Minibinder design against a DUF5615 domain-containing protein

This site on a DUF5615 domain-containing protein from Verrucomicrobiae mixes exposed hydrophobic side chains with acidic and basic ones. A binder has to cover the greasy patches without leaving the neighbouring charges buried and unpaired. All structures and binding effects here are computed estimates that experiments would have to confirm.

Target sequence: MKETKFLIDAQLPPALARFLAAKTGTAIHVADLGAKDAADSWIWEKALSEGWVLVTKDEDFPMRAALAKDAPVIVWIRFGNTSRKELLRRIEPMVDLWIERIGEGERLLEVR

Starting binder, 74 residues: QNFAEFRSFPDYFLFLARRLRRVEADEGEDSPEAREIRREIRRVLRQYYAYKRRRRGRRARRRRRRRRRRRRRQ

The two are predicted to dock like this:
């Protein structure tokens, strides 16, 4: 069975990682790795080499993925700035769909 | 100023990138059409990064990385 595990970019709150971990079993925020200030290339390489789904608000990751030979699966949060509470409320009903679509081979999920 | 065009940049870029992949698969990496799409991608990226240098994207990422390193070196 394919394991879906999430790596949460620094721009998103650590609470999102805890929420996703509680729902899916595996999620981690870059700050939990001591990588809060890590370069984008480090985050990219970790996600790719270890099979993490990269969750980000940054458009640069999906743009890089579009030209790359190999890229991690990306969930791209495209709605605007919200409180942490509002972010979680909006994302919660989508997580099962993310997992389903990723399992079907989708490599970029845009969340509007 | 063309605000709609800049706001839709990632969508246009992704469209070009996906089209490039299709052309490469169908016609080869060095085909005339693939080269033309790469030229357009390069032009669009130049515009994007020039716009971002004036706004927040590149400054925010550079500030984040440099702020941490700057404090550690003090």
């Amino acid at each position: 069975m394919k394991e879906t595990k999430f790596l949460i970019d620094a721009q998103l709150p650590p609470a999102l990682a805890r929420f996703l971990a509680a729902k899916t079993g595996t999620a981690i925020h870059v700050a939990d790795l001591g990588a809060k200030d890590a370069a984008d290339s480090w985050i990219w390489e970790k996600a790719l080499s270890e099979g993490w789904v990269l969750v980000t608000k940054d458009e640069d990751f999906p743009m890089r993925a579009a030209l790359a030979k190999d890229a991690p699966v990306i969930v791209w949060i495209r709605f605007g700035n919200t409180s942490r509470k509002e972010l979680l409320r909006r994302i919660e009903p989508m997580v099962d769909l993310w997992i389903e679509r990723i399992g079907e081979g989708e490599r970029l999920l845009e969340v509007r | 100023q063309n605000f709609a065009e800049f706001r839709s940049f990632p969508d246009y870029f992704l469209f070009l990138a996906r089209r490039l992949r299709r052309v490469e698969a169908d016609e080869g990496e060095d085909s005339p059409e693939a080269r033309e799409i790469r030229r357009e991608i390069r032009r669009v990226l130049r515009q994007y990064y020039a716009y971002k240098r004036r706004r927040r994207g590149r400054r925010a990422r550079r500030r984040r990385r440099r702020r941490r390193r700057r404090r550690r070196r003090q």

The site spans a helical stretch of the target (E59, D60, M63, A65, A66, L67), strand residues W76, L108 and E110, and loop residues A68, R78, E106 and R112. The binder's first helix starts with F9 and F13 on target M63, P10 on E59 and W76, L14 on W76, and F13 and A17 against L67, with A17 also on A66. Binder D11 and R21 add polar contacts, as does Y48 from the second helix. Every swap is in the binder, and each design is built on and compared with the current lead, initially the starting binder.

Design 1. A17G+R56P+R61S is predicted to impair binding. Binder A17 rests on target A66 and L67 in the current lead, while R56 and R61 have no lasting contact, and the variant cannot be placed with confidence. Glycine removes a packing methyl group, and both glycine and proline tend to destabilise helices, so either could be responsible.

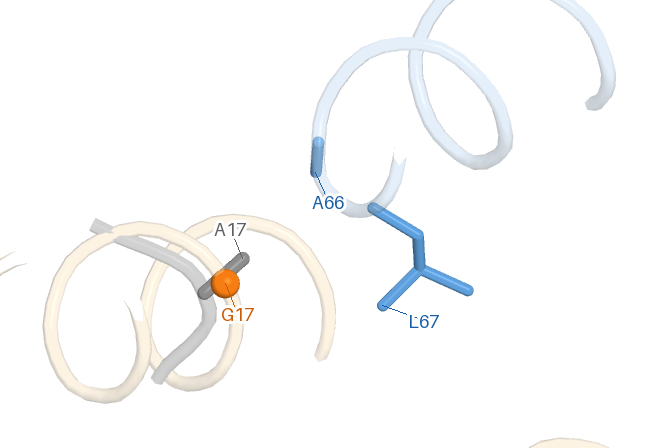
A17G beside target A66 and L67, with the old side chain in gray, the new one in orange and target residues in blue. Only one of the repeated predictions is pictured each time, with dashes for its possible hydrogen bonds; the text counts only contacts that most of the models share.

Design 2. R7P+F13V+A60F ranks higher and becomes the current lead. Binder F13 lies across target M63 and L67, whereas V13 touches only M63, and positions 7 and 60 stay off the interface. The binder shifts, bringing its L14 onto target M63, L108 and E110, while P10 leaves E59 and W76 and Y48 loses its hydrogen bond to D60. The smaller valine may let the first helix settle differently, though no swap is tested alone.

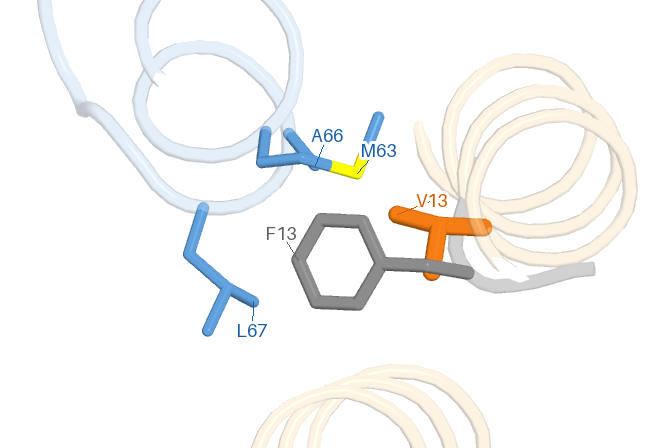
F13V with target M63, A66 and L67.

Design 3. With R35Q+R59S, predicted binding is essentially unchanged, and the current lead stays. Neither position on the binder's second helix holds a contact before or after, so these positive charges appear dispensable.

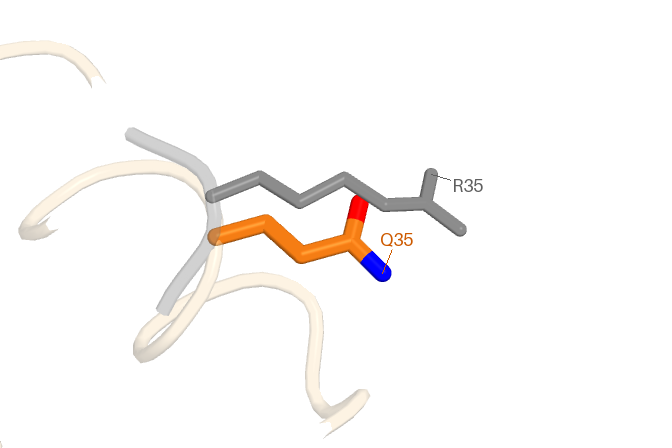
R35Q, with no target residue near enough to draw.

Design 4. D11G+Q74N makes the modelled interaction much weaker. Binder D11 forms salt bridges with target R78 and R112, despite lying near the like-charged E110. Glycine gives these up, and binder L14 also loses its contact with E110. Since position 74 touches nothing in either form, the likely cause is the missing carboxylate, perhaps together with a more flexible first helix.

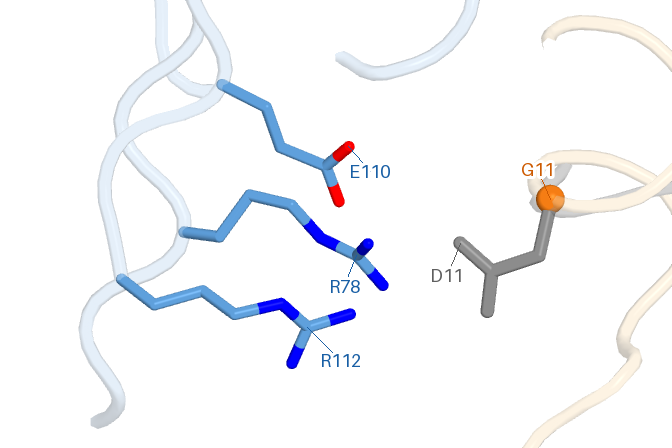
D11G with target R78, E110 and R112.

Design 5. L14N+R38A+R73A is expected to hurt binding. Binder L14 packs against target M63, W76, L108 and E110, and asparagine replaces all of that with a hydrogen bond to E110. Binder R38 leans on target L67, which alanine only grazes, and position 73 is away from the interface. The new polar bond probably does not repay the nonpolar contact lost at 14 and 38.

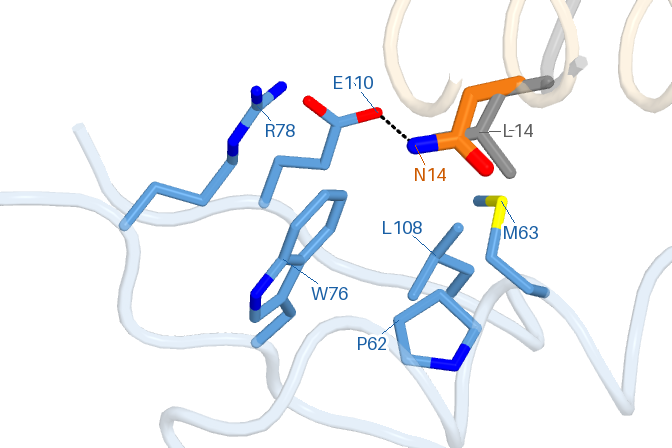
L14N among target P62, M63, W76, R78, L108 and E110.

Design 6. Y49R+Q74R ranks about level with the current lead, which is kept. Binder Y49 lies against target D60 and hydrogen-bonds to it. Arginine could in principle pair with that acid but forms no steady contact, and position 74 remains free. The tyrosine's contact therefore seems to contribute little.

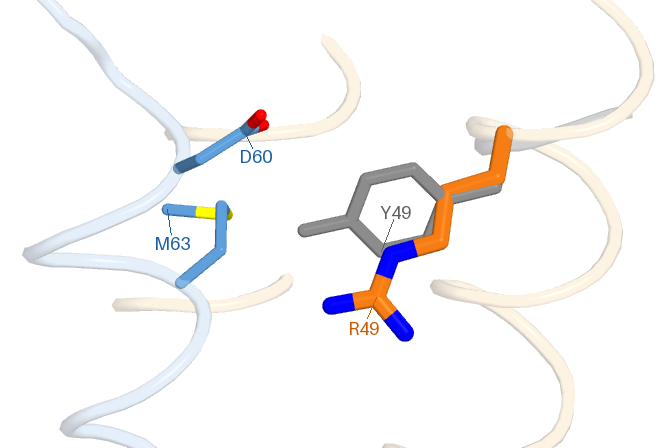
Y49R with target D60 and M63.

Design 7. P10Y+I41K+L45Q is predicted to impair binding severely. In the current lead, binder P10 and L45 sit on target M63, and I41 on L67. The variant has no reliable pose. It puts a large ring at 10 and charged or polar groups at 41 and 45, any of which could disrupt the cover over this hydrophobic patch.

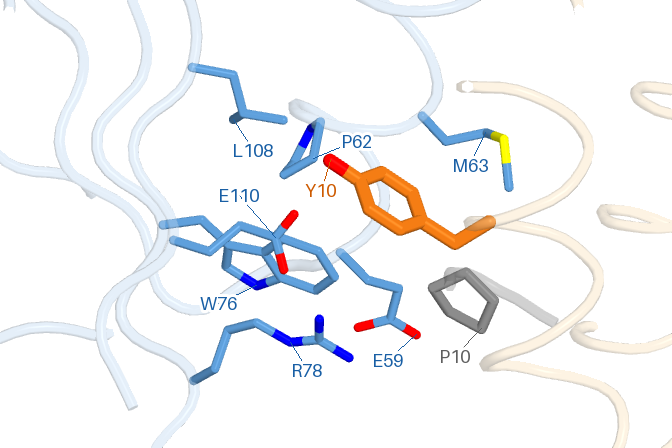
P10Y with target E59, P62, M63, W76, R78, L108 and E110.

Design 8. F3L+V13L ranks far lower. Binder position 3, in a loop, has no steady contact either way, and L13 meets target M63 just as V13 does. Nearby, binder L14 comes off M63 and P10 gains target W76. As phenylalanine at 13 also belongs to a lower-ranked design, this spot may suit a compact side chain, although the contacts hardly explain so large a drop.

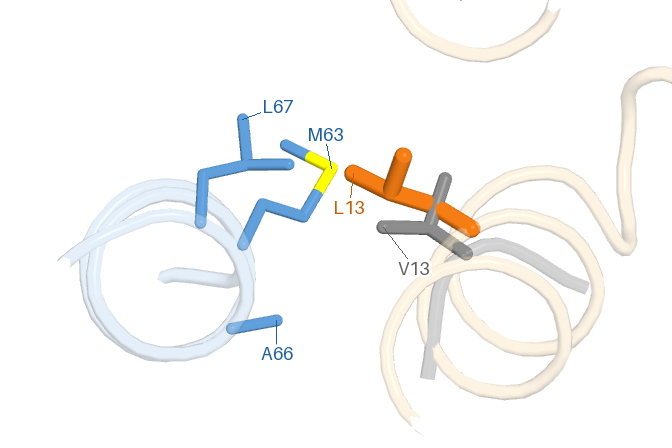
V13L with target M63, A66 and L67.

Design 9. Under L14F+I41V+L45I, the modelled interaction gets much weaker. Binder F14 keeps target W76 and L108 and adds P62, but gives up M63 and E110. Binder V41 and I45 still reach target L67 and M63, respectively. Elsewhere, binder K52 loses its salt bridge to target D60, while R21 gains a hydrogen bond to the A68 backbone and Y48 gains packing on M63. All three swaps stay hydrophobic, which suggests a problem of shape, possibly the bulk of the ring.

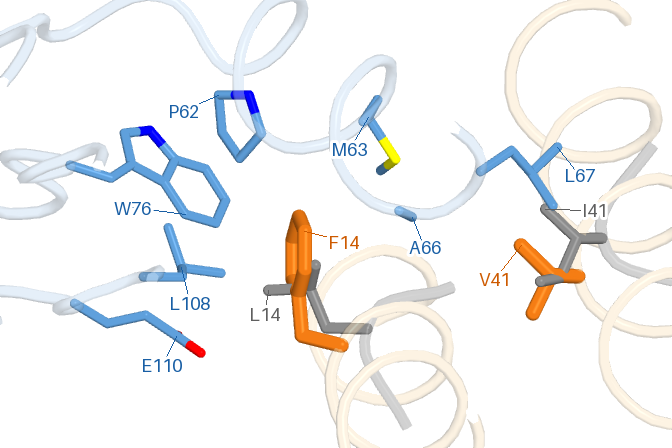
L14F and I41V with target P62, M63, A66, L67, W76, L108 and E110.

Design 10. P10L+L14F+K52E sharply reduces predicted binding. No trustworthy pose emerges, so only the old contacts can guide an explanation. Binder P10 and L14, both on target M63, become larger, and K52, the partner of target D60, turns into an acid that would repel it. Crowding and repulsion are both plausible.

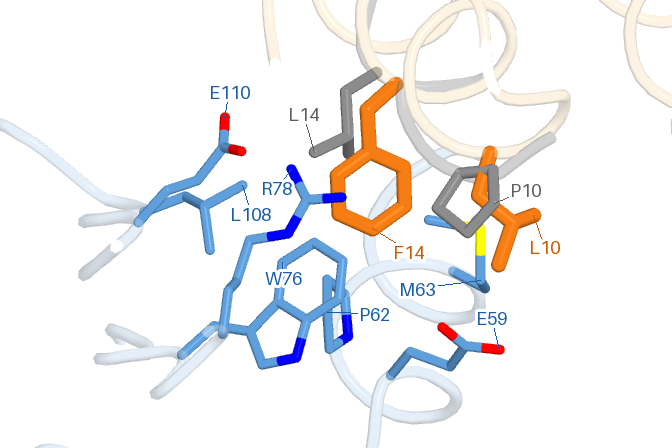
L14F and P10L, with the variant laid onto the earlier design's pose, beside target E59, P62, M63, W76, R78, L108 and E110.

Design 11. P10K+A17F is expected to hurt binding badly. Binder P10 and A17 are small residues that lie against target M63 and A66, respectively, and with them replaced the binder's position is uncertain. Lysine brings length and charge to a nonpolar contact, and phenylalanine may not fit where a methyl group does. Together with the glycine in design 1, this hints that alanine is about the size position 17 needs.

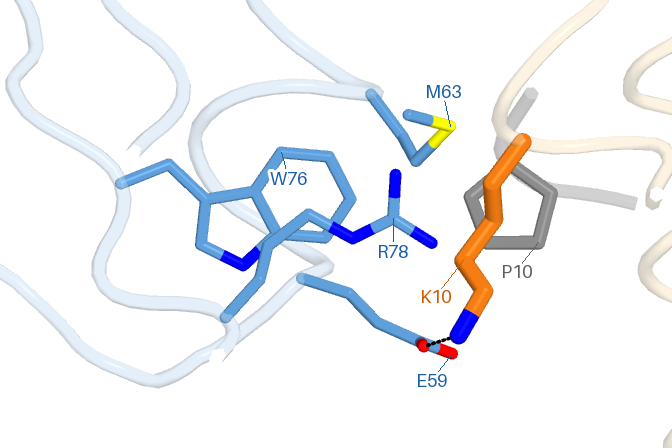
P10K with target E59, M63, W76 and R78.

Design 12. Predicted binding is greatly reduced by R21M+L45E. Binder R21 donates hydrogen bonds to the backbone of target A65 and A66, which a methionine side chain cannot do. Binder L45 covers target M63, where a glutamate would face the cost of burying a charge. The variant yields no dependable pose, and either swap could account for that.

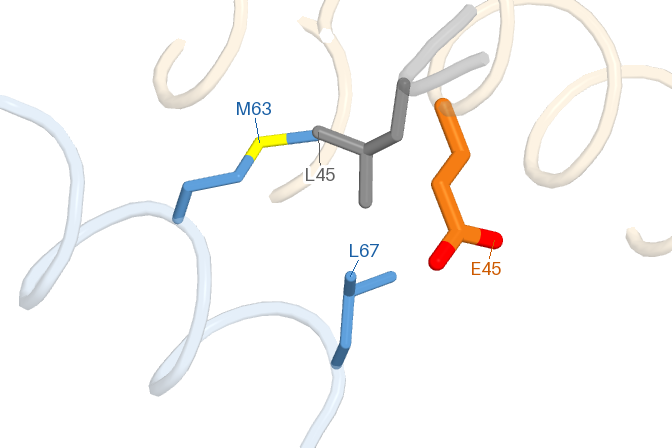
L45E with target M63 and L67.

Design 13. F9Y+L14V is predicted to improve binding and takes over as the current lead. Binder position 9 has no steady contact in either form. V14 keeps only target L108, giving up M63, W76 and E110, but the binder shifts and its R18 gains a salt bridge to target E106 and a hydrogen bond to the L108 backbone. Unlike polar asparagine or bulky phenylalanine, valine may preserve a nonpolar contact while letting R18 approach. A contribution from F9Y cannot be excluded.

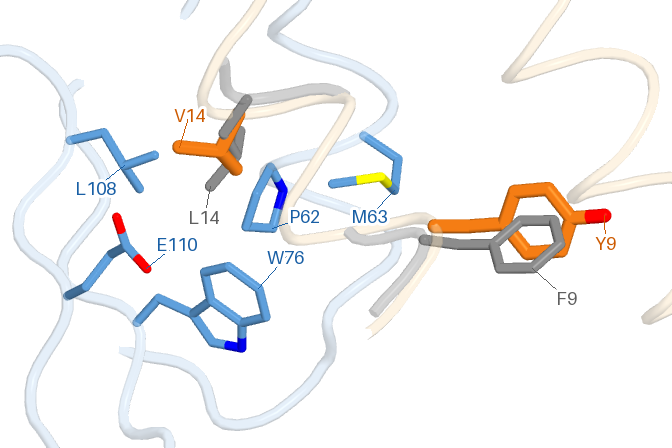
L14V and F9Y with target P62, M63, W76, L108 and E110.

Design 14. R59S+R61S leaves predicted binding much the same and is not carried forward. Both positions lie on the binder's second helix and hold no target contact as arginine or serine. This tolerance makes R61S an unlikely cause of the drop in design 1.

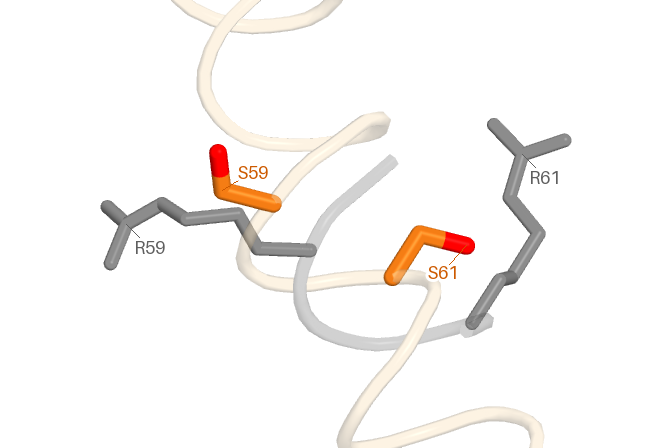
R59S and R61S, with the old binder laid onto the new pose and no target residue close enough to draw.

Design 15. E5D+R61S ranks alongside the current lead, which stays. The shorter acid in the binder's opening loop keeps its charge, and neither position engages the target before or after.

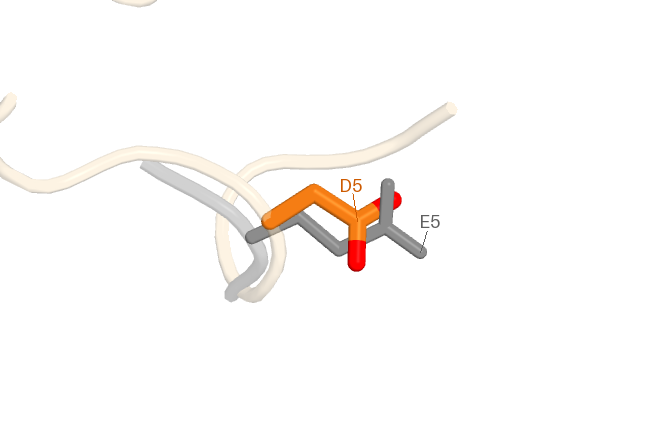
E5D, with no target residue within drawing range.

Design 16. With R21M+R42F+Y49L, the modelled interaction becomes far weaker. Binder M21 loses the arginine's hydrogen bonds to the backbone of target A65 and A66. Binder F42 rests on target L67 as R42 does, and L49 drops the tyrosine's faint contact with D60 and M63. The pose moves, bringing binder L45 onto L67. R21M also appears in design 12, so the lost backbone bonds are the leading suspect, though the swap is never made alone.

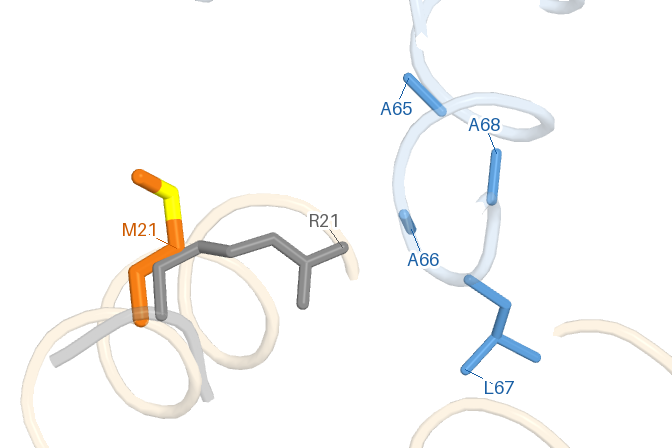
R21M with target A65, A66, L67 and A68.

Design 13 is the best overall. It carries R7P+F9Y+F13V+L14V+A60F, ranks far higher than the starting binder and has a confidently predicted interface.

Final binder: QNFAEFPSYPDYVVFLARRLRRVEADEGEDSPEAREIRREIRRVLRQYYAYKRRRRGRRFRRRRRRRRRRRRRQ

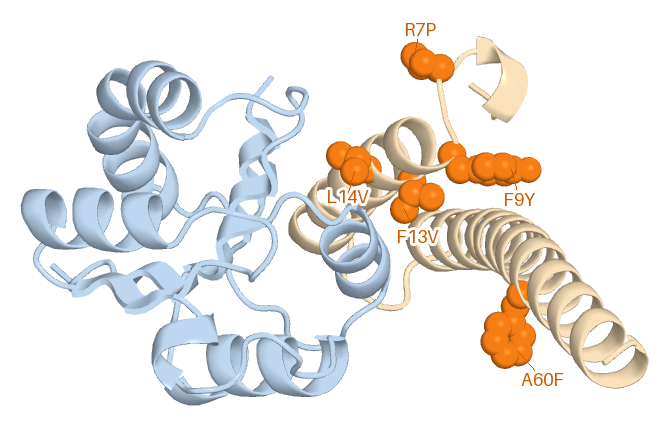
The whole final complex, with the target in pale blue, the binder in pale orange and side chains that differ from the start as orange spheres.

The predictions favor compact nonpolar side chains along the binder's first helix: P10 and V13 on target M63, V14 on L108 and A17 on A66. The second helix completes the cover, with L45 and Y48 on target M63, and I41, R38 and R42 on L67. Around this core they favor matched polar partners: binder D11 for target R78 and R112, R18 for E106, E110 and the L108 backbone, R21 for the A65 and A66 backbone, Y48 for E59, and K52 for D60.

Most of the evidence comes from combined swaps, but it argues against larger side chains at binder positions 10, 13, 14 and 17, polar or charged ones at 14, 41 and 45, glycine at 11 or 17, and removing the hydrogen-bond donor at 21. The swaps tried at binder positions 5, 35, 59 and 61, away from the target, are predicted to make little difference.